The target is a putative quinol monooxygenase from Rheinheimera.

Target sequence: MLTLVAEIVAEPGVAKQLKPLLEQLVGLTRKEYGCISYELYQESETHFLMFEEWLDQAALDKHMASVHFAEFNAAATQSNLLQQVKIRYLSRLN

Starting binder sequence: DYDEFLKGFSEEEKEVAFELFDEIKKHLKHPPEMAIYFKKNGKIILVFKDKDGNEIEIEDEKLQELGPEAALKIFFALIPMLQKELAKNQ

This is the structural model for those sequences.
């Protein structure tokens, strides 16, 4: 099982445009085989966190190759919505 | 091998992905903590922590020419590529 956090920071003033794209990504991603958890959090107006758990690396690789992930990436970059994306892997202790 | 993470990428995107992969893998000791910034001093910058915990910034000219969509696509592909490379050394 893989556990990771994606930290997603919106450009100033455009979080309202980014949020619905992230929510759509959540809905589509939760339907994927091997998606155990895909939970969106908002820390501040511009700072979002995605907590993710995947069955294995193959499930995560398929997610990253999916049409809906590519569509999110295209929409977010073409509209200049993203300031920063950071990925951190976690080791589950329990 | 690593080509499976780059399906659908253009030849130029693959070239940049492997260039970045080769540079970053020299410094990794543990699963990567990586970030991409889209306007750090007006540029797209990749940041990772090396084996000593120092933050290393990478500014690649070809990455700037490809633009933010390609850069984000490459960023996400690099992560599983680097994870696979680290698994070989365990």
């Amino acid at each position: 099982m893989l556990t990771l956090v994606a930290e997603i920071v919106a450009e100033p003033g455009v979080a309202k445009q980014l949020k619905p794209l992230l929510e759509q990504l959540v809905g589509l991603t939760r339907k994927e085989y091997g998606c155990i958890s895909y939970e969106l959090y908002q820390e501040s107006e511009t700072h979002f966190l995605m907590f993710e758990e995947w069955l294995d690396q193959a499930a995560l690789d398929k997610h990253m190759a999916s049409v809906h992930f590519a569509e999110f990436n295209a929409a977010a970059t073409q509209s200049n919505l993203l300031q920063q994306v950071k990925i951190r892997y976690l080791s589950r202790l329990n | 091998d690593y080509d499976e993470f780059l399906k659908g990428f253009s030849e130029e995107e693959k070239e940049v992905a492997f260039e970045l992969f080769d540079e970053i893998k020299k410094h990794l000791k543990h699963p990567p903590e990586m970030a991409i910034y889209f306007k750090k001093n007006g540029k797209i910058i990749l940041v990772f922590k090396d084996k000593d915990g120092n933050e290393i910034e990478i500014e690649d000219e070809k990455l700037q020419e490809l633009g933010p969509e390609a850069a984000l696509k490459i960023f996400f592909a690099l992560i599983p590529m680097l994870q696979k490379e680290l698994a070989k050394n365990q």

None of these binders has been made or tested, so every structure and binding effect here is a prediction.

Does swapping Pro31Phe/Ile36Leu in the binder affect how it binds the target?

Result: It doesn't appear to in the predictions, so the starting design remains the parent, the best so far and the basis for the next variant. Binder loop residue 31 rests against target Tyr89 as either proline or phenylalanine. In the binder's first strand, Leu36 keeps the backbone hydrogen bond to target Val85 but loses isoleucine's side-chain contact there, while binder Phe38 picks up target Thr77.

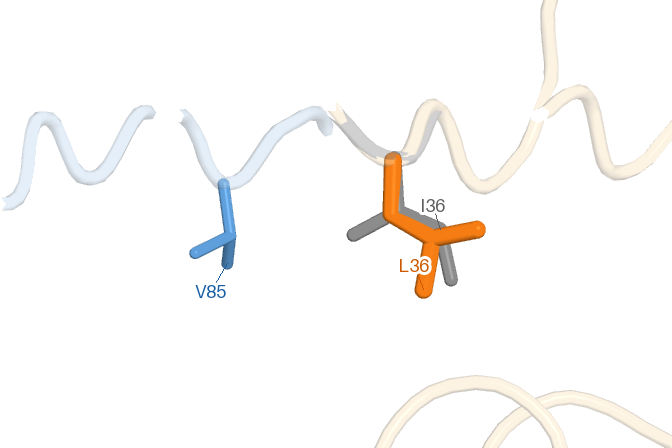
Ile36Leu beside target Val85, with the old side chain gray, the new one orange and target residues blue. Throughout, dashed lines are the polar contacts of just the one model drawn; the text goes by what most predictions agree on, which may be fewer bonds.

Would Phe5Tyr/Met34Leu leave the binder binding any differently from the parent?

Result: No, predicted binding is essentially the same. In a binder loop, Tyr5 still lies against target Asp61 and adds a hydrogen bond to it. Strand residue 34 meets target Ile87 through its backbone, which leucine supplies as well as methionine.

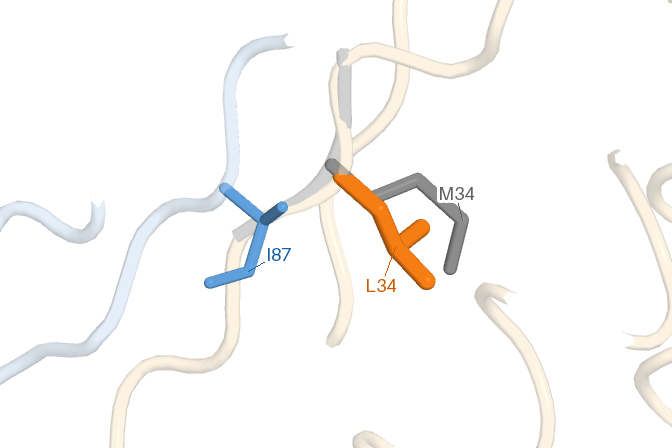
Met34Leu beside target Ile87.

Is the Pro68Val variant a weaker or stronger partner for the target?

Result: Weaker, the model suggests. Both side chains touch target Thr77 from the binder's third helix, so the contacts don't explain the loss. Valine, which branches close to the backbone, may suit this helical position less well.

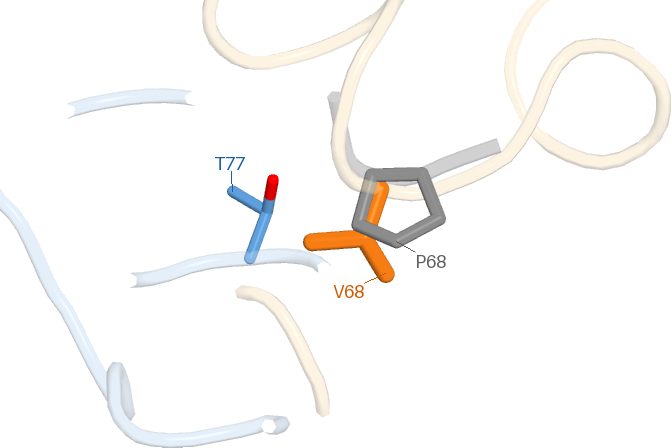
Pro68Val beside target Thr77.

What does Phe5Trp do to binding?

Result: Nothing notable; predicted binding holds steady. The larger ring stays against target Asp61 and donates a hydrogen bond to it. Possibly offsetting this, binder Glu4 comes close to the like-charged Asp61, and binder Phe76 loses touch with target Asn73.

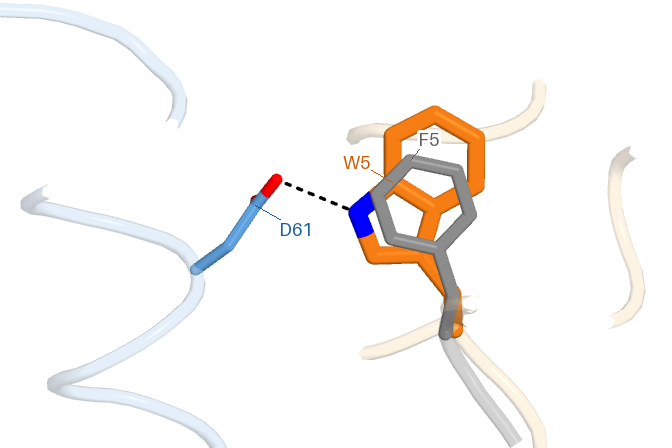
Phe5Trp beside target Asp61.

Should Tyr37Asn/Pro68Lys be considered a downgrade from the parent?

Result: No, it is predicted to be a lateral move. On the binder strand, Asn37 keeps the hydrogen bond to target Gln84 but gives up the ring's packing against it. Binder Lys68 still touches target Thr77 and reaches target Asn80 with a new hydrogen bond. The swaps may cancel, or both may matter little.

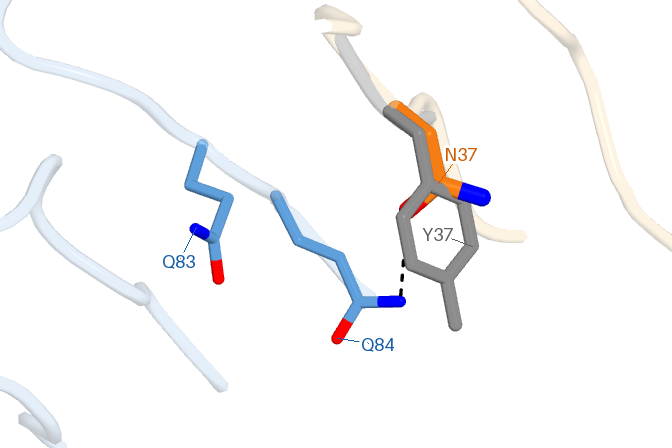
Tyr37Asn beside target Gln83 and Gln84.

Does Phe5Arg affect how the binder binds the target?

Result: Not according to the model. A salt bridge to target Asp61 replaces the ring contact. The charges are complementary, but this loop position seems indifferent, perhaps because water competes for polar partners here.

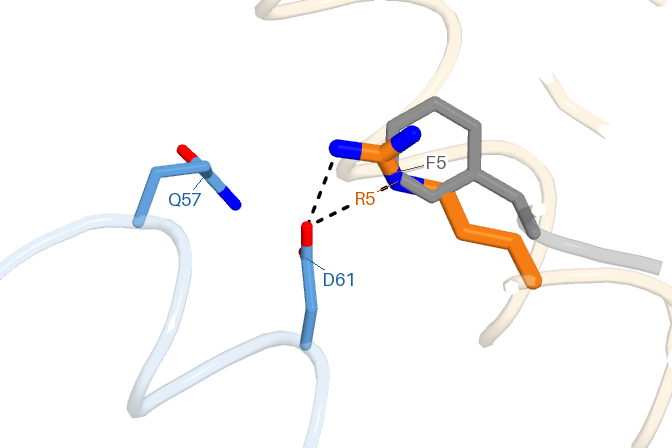
Phe5Arg beside target Gln57 and Asp61.

Would Phe75Pro make the binder bind any differently?

Result: Yes, it is expected to bind more weakly. From the third helix, binder Phe75 covers the hydrophobic target residues Val85 and Ile87, whereas proline only grazes Ile87 and probably disturbs the helix too. The binder strand also slides by one residue along the target's. In this shifted register, binder Ala35 pairs with target Ile87, and binder Glu33 trades its salt bridge to target Lys86 for a backbone hydrogen bond to target Tyr89.

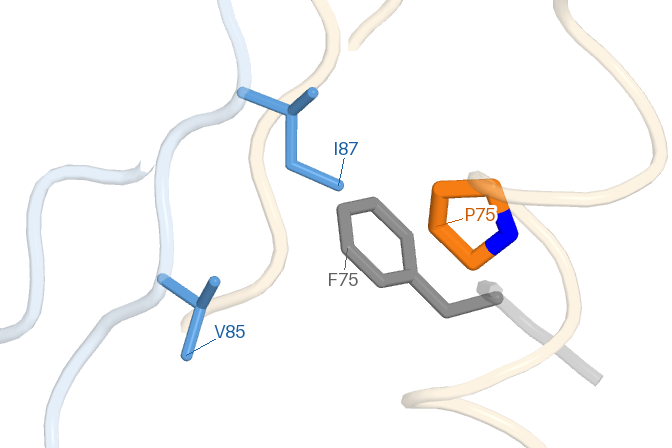
Phe75Pro beside target Val85 and Ile87.

Is the Pro68Ala variant a weaker or stronger partner?

Result: Apparently neither, in the predictions. Alanine keeps the contact with target Thr77. Since alanine and lysine both sit comfortably in helices, their tolerance here fits the idea that valine's branching was the trouble.

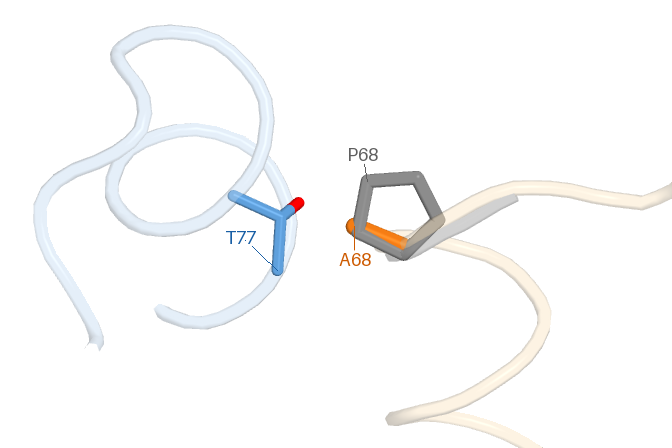
Pro68Ala beside target Thr77.

What does Leu72Glu do to binding?

Result: Predicted binding hardly moves. Binder Leu72, in the third helix, lies against target Asn73 and Thr77. Glutamate stays against Asn73 and hydrogen-bonds to Thr77, so these polar neighbors seem to accept either chemistry. The binder strand again takes the shifted register.

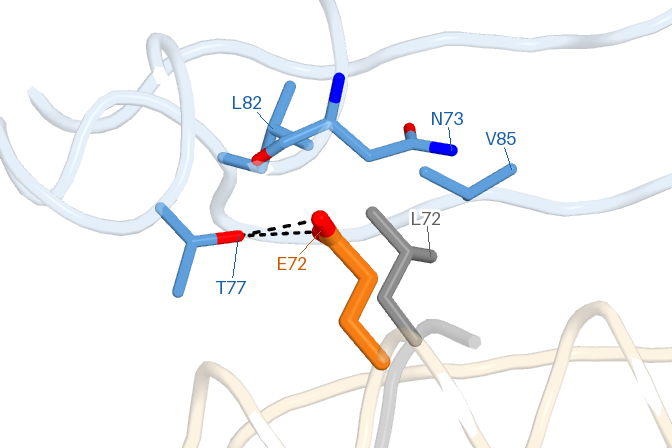
Leu72Glu with target Asn73, Thr77, Leu82 and Val85.

Is Phe38Leu/Glu69Lys a downgrade from the parent?

Result: Yes, a predicted downgrade. On the binder strand, Leu38 retains the contact with target Leu82 and the backbone bond to target Gln83, though binder Ile36 loses its packing against target Val85. In the helix, binder Lys69 still touches target Ala74 but lacks glutamate's hydrogen bond to target Gln78. Either swap could be responsible.

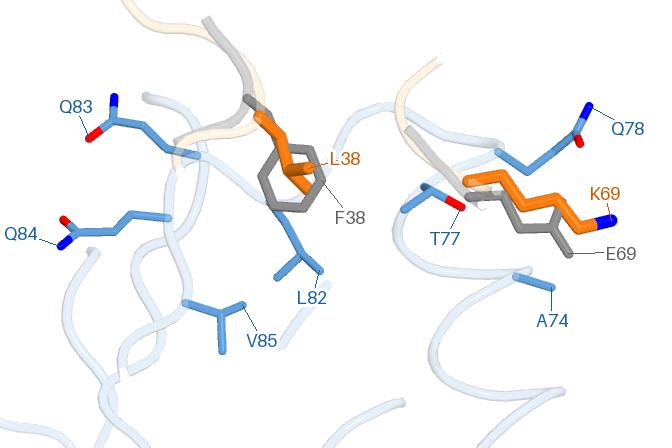
Phe38Leu/Glu69Lys with target Ala74, Gln78, Leu82 and Gln83.

Does Leu72Ala affect how the binder binds the target?

Result: It seems to: predicted binding improves, and this variant becomes the parent. Alanine only brushes target Asn73 and Thr77, and the binder strand adopts the shifted register, with binder Met34 against target Lys86. A smaller side chain may let the binder settle more easily. The contacts don't fully explain the gain, since the same shift came with Leu72Glu and Phe75Pro.

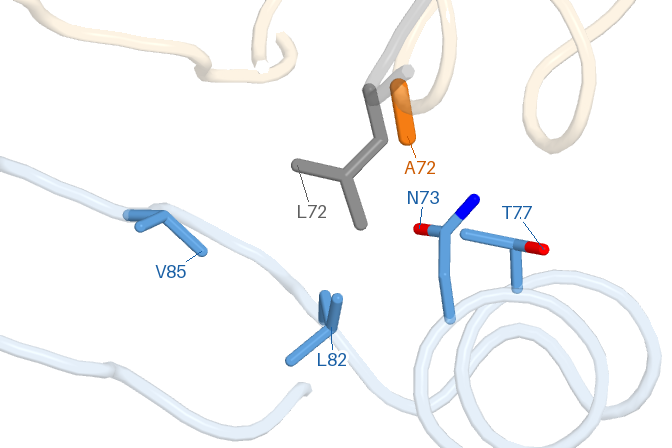
Leu72Ala with target Asn73, Thr77, Leu82 and Val85.

Would Ile36Leu/Ala72Phe bind any differently from this parent?

Result: Yes, far more weakly in the model. The new ring reaches much further than alanine, touching target Phe69, Phe72, Asn73, Thr77, Leu82 and Val85. The strand returns to its original register, where binder Leu36 pairs with target Val85 and no longer lies against target Gln84 and Lys86. The ring may wedge the binder out of position, although the two swaps cannot be separated.

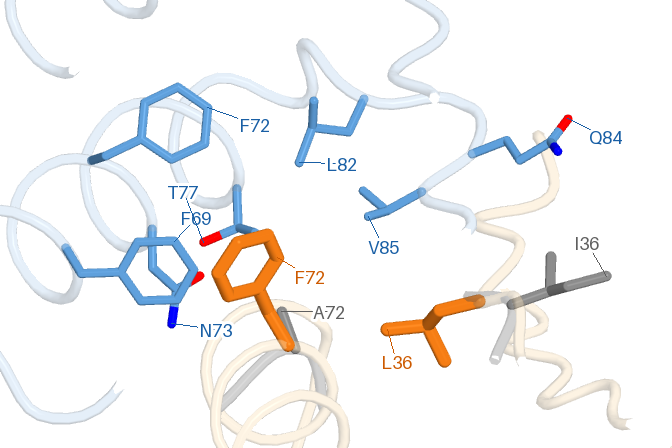
Ile36Leu/Ala72Phe with target Phe69, Phe72, Asn73, Thr77, Leu82, Gln84 and Val85.

Is the Glu33Val variant a weaker or stronger partner?

Result: Neither, as modelled. In the shifted register, binder residue 33 holds target Tyr89 through a backbone hydrogen bond, which valine preserves. The glutamate has no salt bridge left to lose.

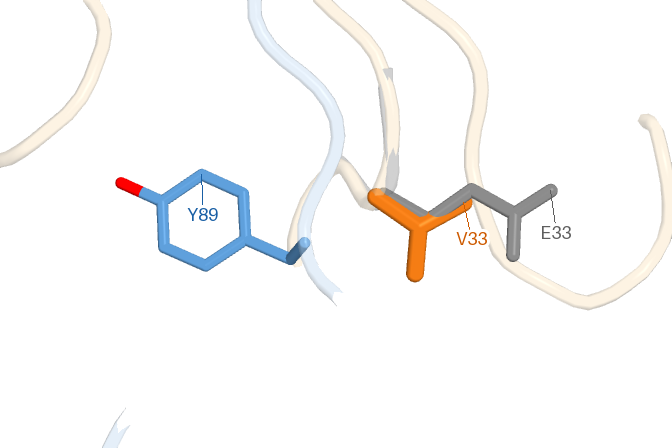
Glu33Val beside target Tyr89.

What does Phe75Ile do to binding?

Result: It weakens predicted binding. In this parent, binder Phe75 only lightly contacts target Val85 and Ile87, but isoleucine makes no lasting contact with the target at all. Hydrophobicity alone seems insufficient here, and the ring's reach or shape probably matters.

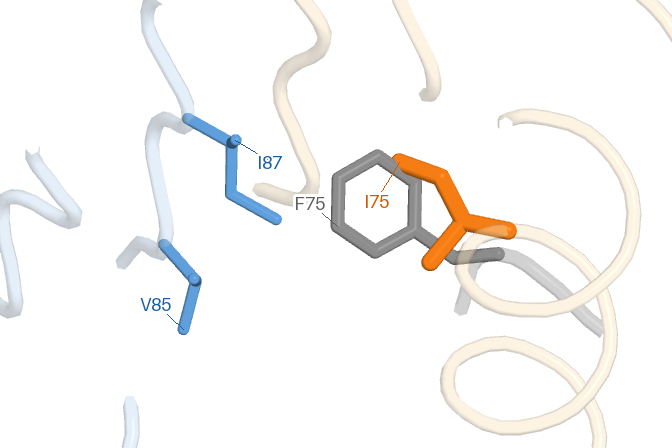
Phe75Ile with target Val85 and Ile87.

Should Ile36Met count as a downgrade?

Result: No, the model makes it essentially a sideways step. Methionine lies against target Gln84 and Lys86 as isoleucine does. These long, flexible side chains probably demand no exact shape from the binder strand.

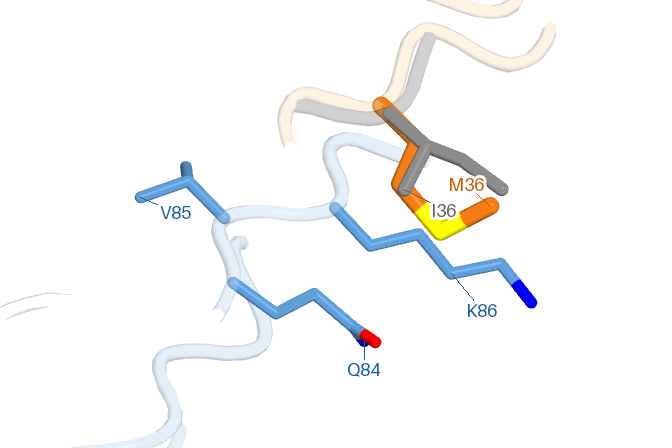
Ile36Met with target Gln84, Val85 and Lys86.

Does Ala72Leu/Pro80Leu affect how the binder binds the target?

Result: It seems to: predicted binding improves, and this becomes the new parent. Binder Leu72 regains fuller contact with target Asn73 and Thr77, while Leu80, further along the same helix, takes over proline's contact with target Met64. Binder Phe75 and Ile79 settle against target Ile87, although binder Phe76 leaves target Val85 and binder Glu69 loses a backbone hydrogen bond to target Asn73.

Because position 72 is back to its starting residue, the advance over the starting design belongs to Pro80Leu. Leucine plausibly gives a more regular helix and a better hydrophobic partner for Met64.

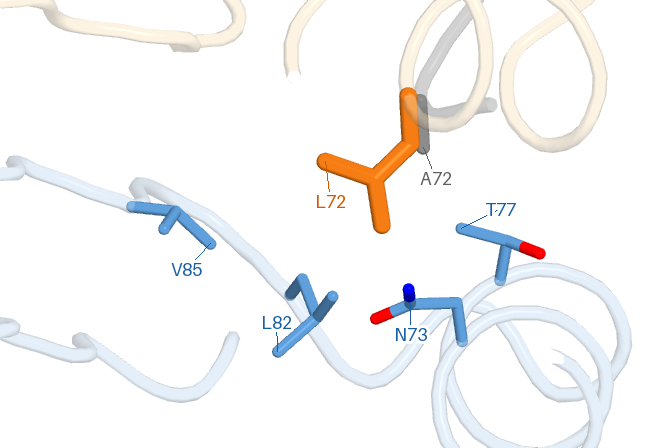
Ala72Leu with target Asn73, Thr77, Leu82 and Val85.

Would Gln83Met leave the binder binding any differently?

Result: Yes, it is computed to bind more weakly. Binder Gln83, late in the third helix, rests against target Tyr89. Methionine keeps that contact and adds target Leu2 and Leu60, but the binder strand slips back to its original register. The extra hydrophobic contact may come at the cost of a better overall fit.

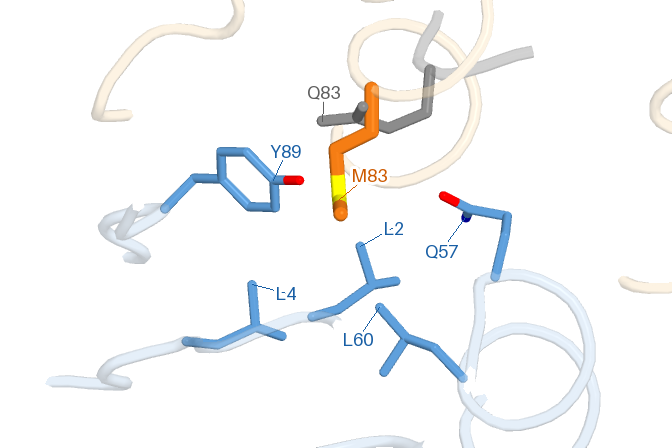
Gln83Met with target Leu2, Leu60 and Tyr89.

Is the Phe38Gln/Phe75Trp variant a weaker or stronger partner?

Result: Much weaker, the predictions indicate. Binder residue 38 trades ring packing against target Gln84 for hydrogen bonds to target Glu11 and Asn80 and a backbone bond to target Gln83. Binder Trp75 touches target Val85 as well as Ile87, and the strand reverts to its original register. Tryptophan may be too bulky, or the ring at 38 may be missed.

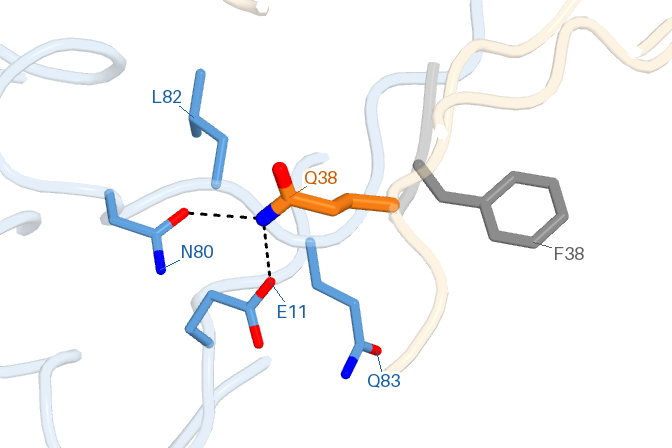
Phe38Gln with target Glu11, Asn80, Leu82 and Gln83, the old binder laid onto the new pose.

What does Ile36Ser/Tyr37Asp do to binding?

Result: Predicted binding stays level, and the parent stands. Binder Ser36 remains against target Lys86 and replaces packing against target Gln84 with hydrogen bonds to that residue and to the backbone of target Val85. Binder Asp37 keeps tyrosine's backbone bond to Val85. Binder Met34 also gains contact with target Arg88, and binder Leu72 with Val85. This stretch seems to depend more on backbone pairing than on side-chain identity.

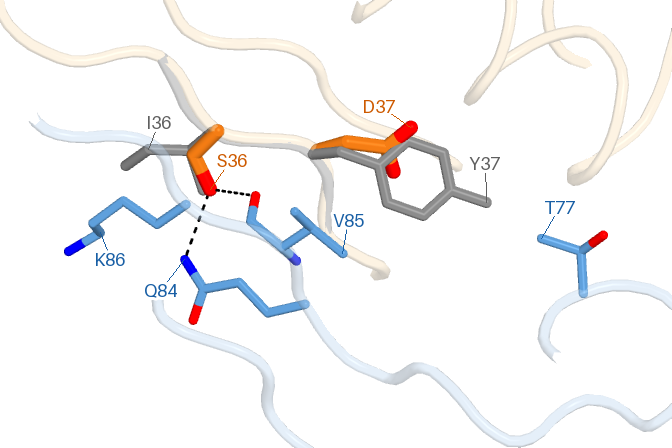
Ile36Ser/Tyr37Asp with target Thr77, Gln84, Val85 and Lys86.

The best design overall is the Ala72Leu/Pro80Leu variant. It differs from the start only by Pro80Leu, yet is predicted to bind far better, with a confidently modelled interface.

Final binder sequence: DYDEFLKGFSEEEKEVAFELFDEIKKHLKHPPEMAIYFKKNGKIILVFKDKDGNEIEIEDEKLQELGPEAALKIFFALILMLQKELAKNQ

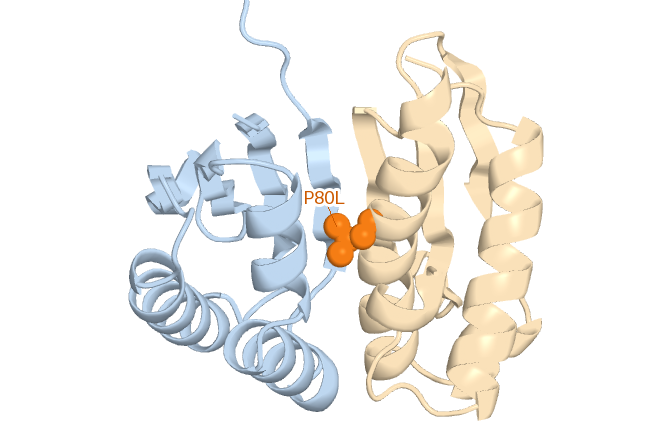
The whole final complex, with the target pale blue, the binder pale orange and the side chain that differs from the start as orange spheres.

The predictions favor a binder that pairs a strand with the target's strand and lays a helix alongside. In the preferred register, the backbones of binder residues 33, 35, 37 and 39 bond to target Tyr89, Ile87, Val85 and Gln83, and binder Lys39 adds a salt bridge to target Glu11. Side chains at binder positions 33, 36 and 37 can vary, as can loop position 5. Binder Phe38 and Glu69 are safer kept, though neither was changed alone.

On the binder helix, the predictions favor leucine at 80 against target Met64, phenylalanine at 75 against target Ile87, and glutamine at 83 beside target Tyr89. Binder Phe76 and Ile79, never varied, complete the hydrophobic face, and alanine or leucine serves at 72. The predictions disfavor proline at 75 or 80, valine at 68, isoleucine at 75 and methionine at 83. They also warn against larger rings at 72 and 75, each tried only alongside another swap, where added contacts came with a displaced strand and much weaker computed binding.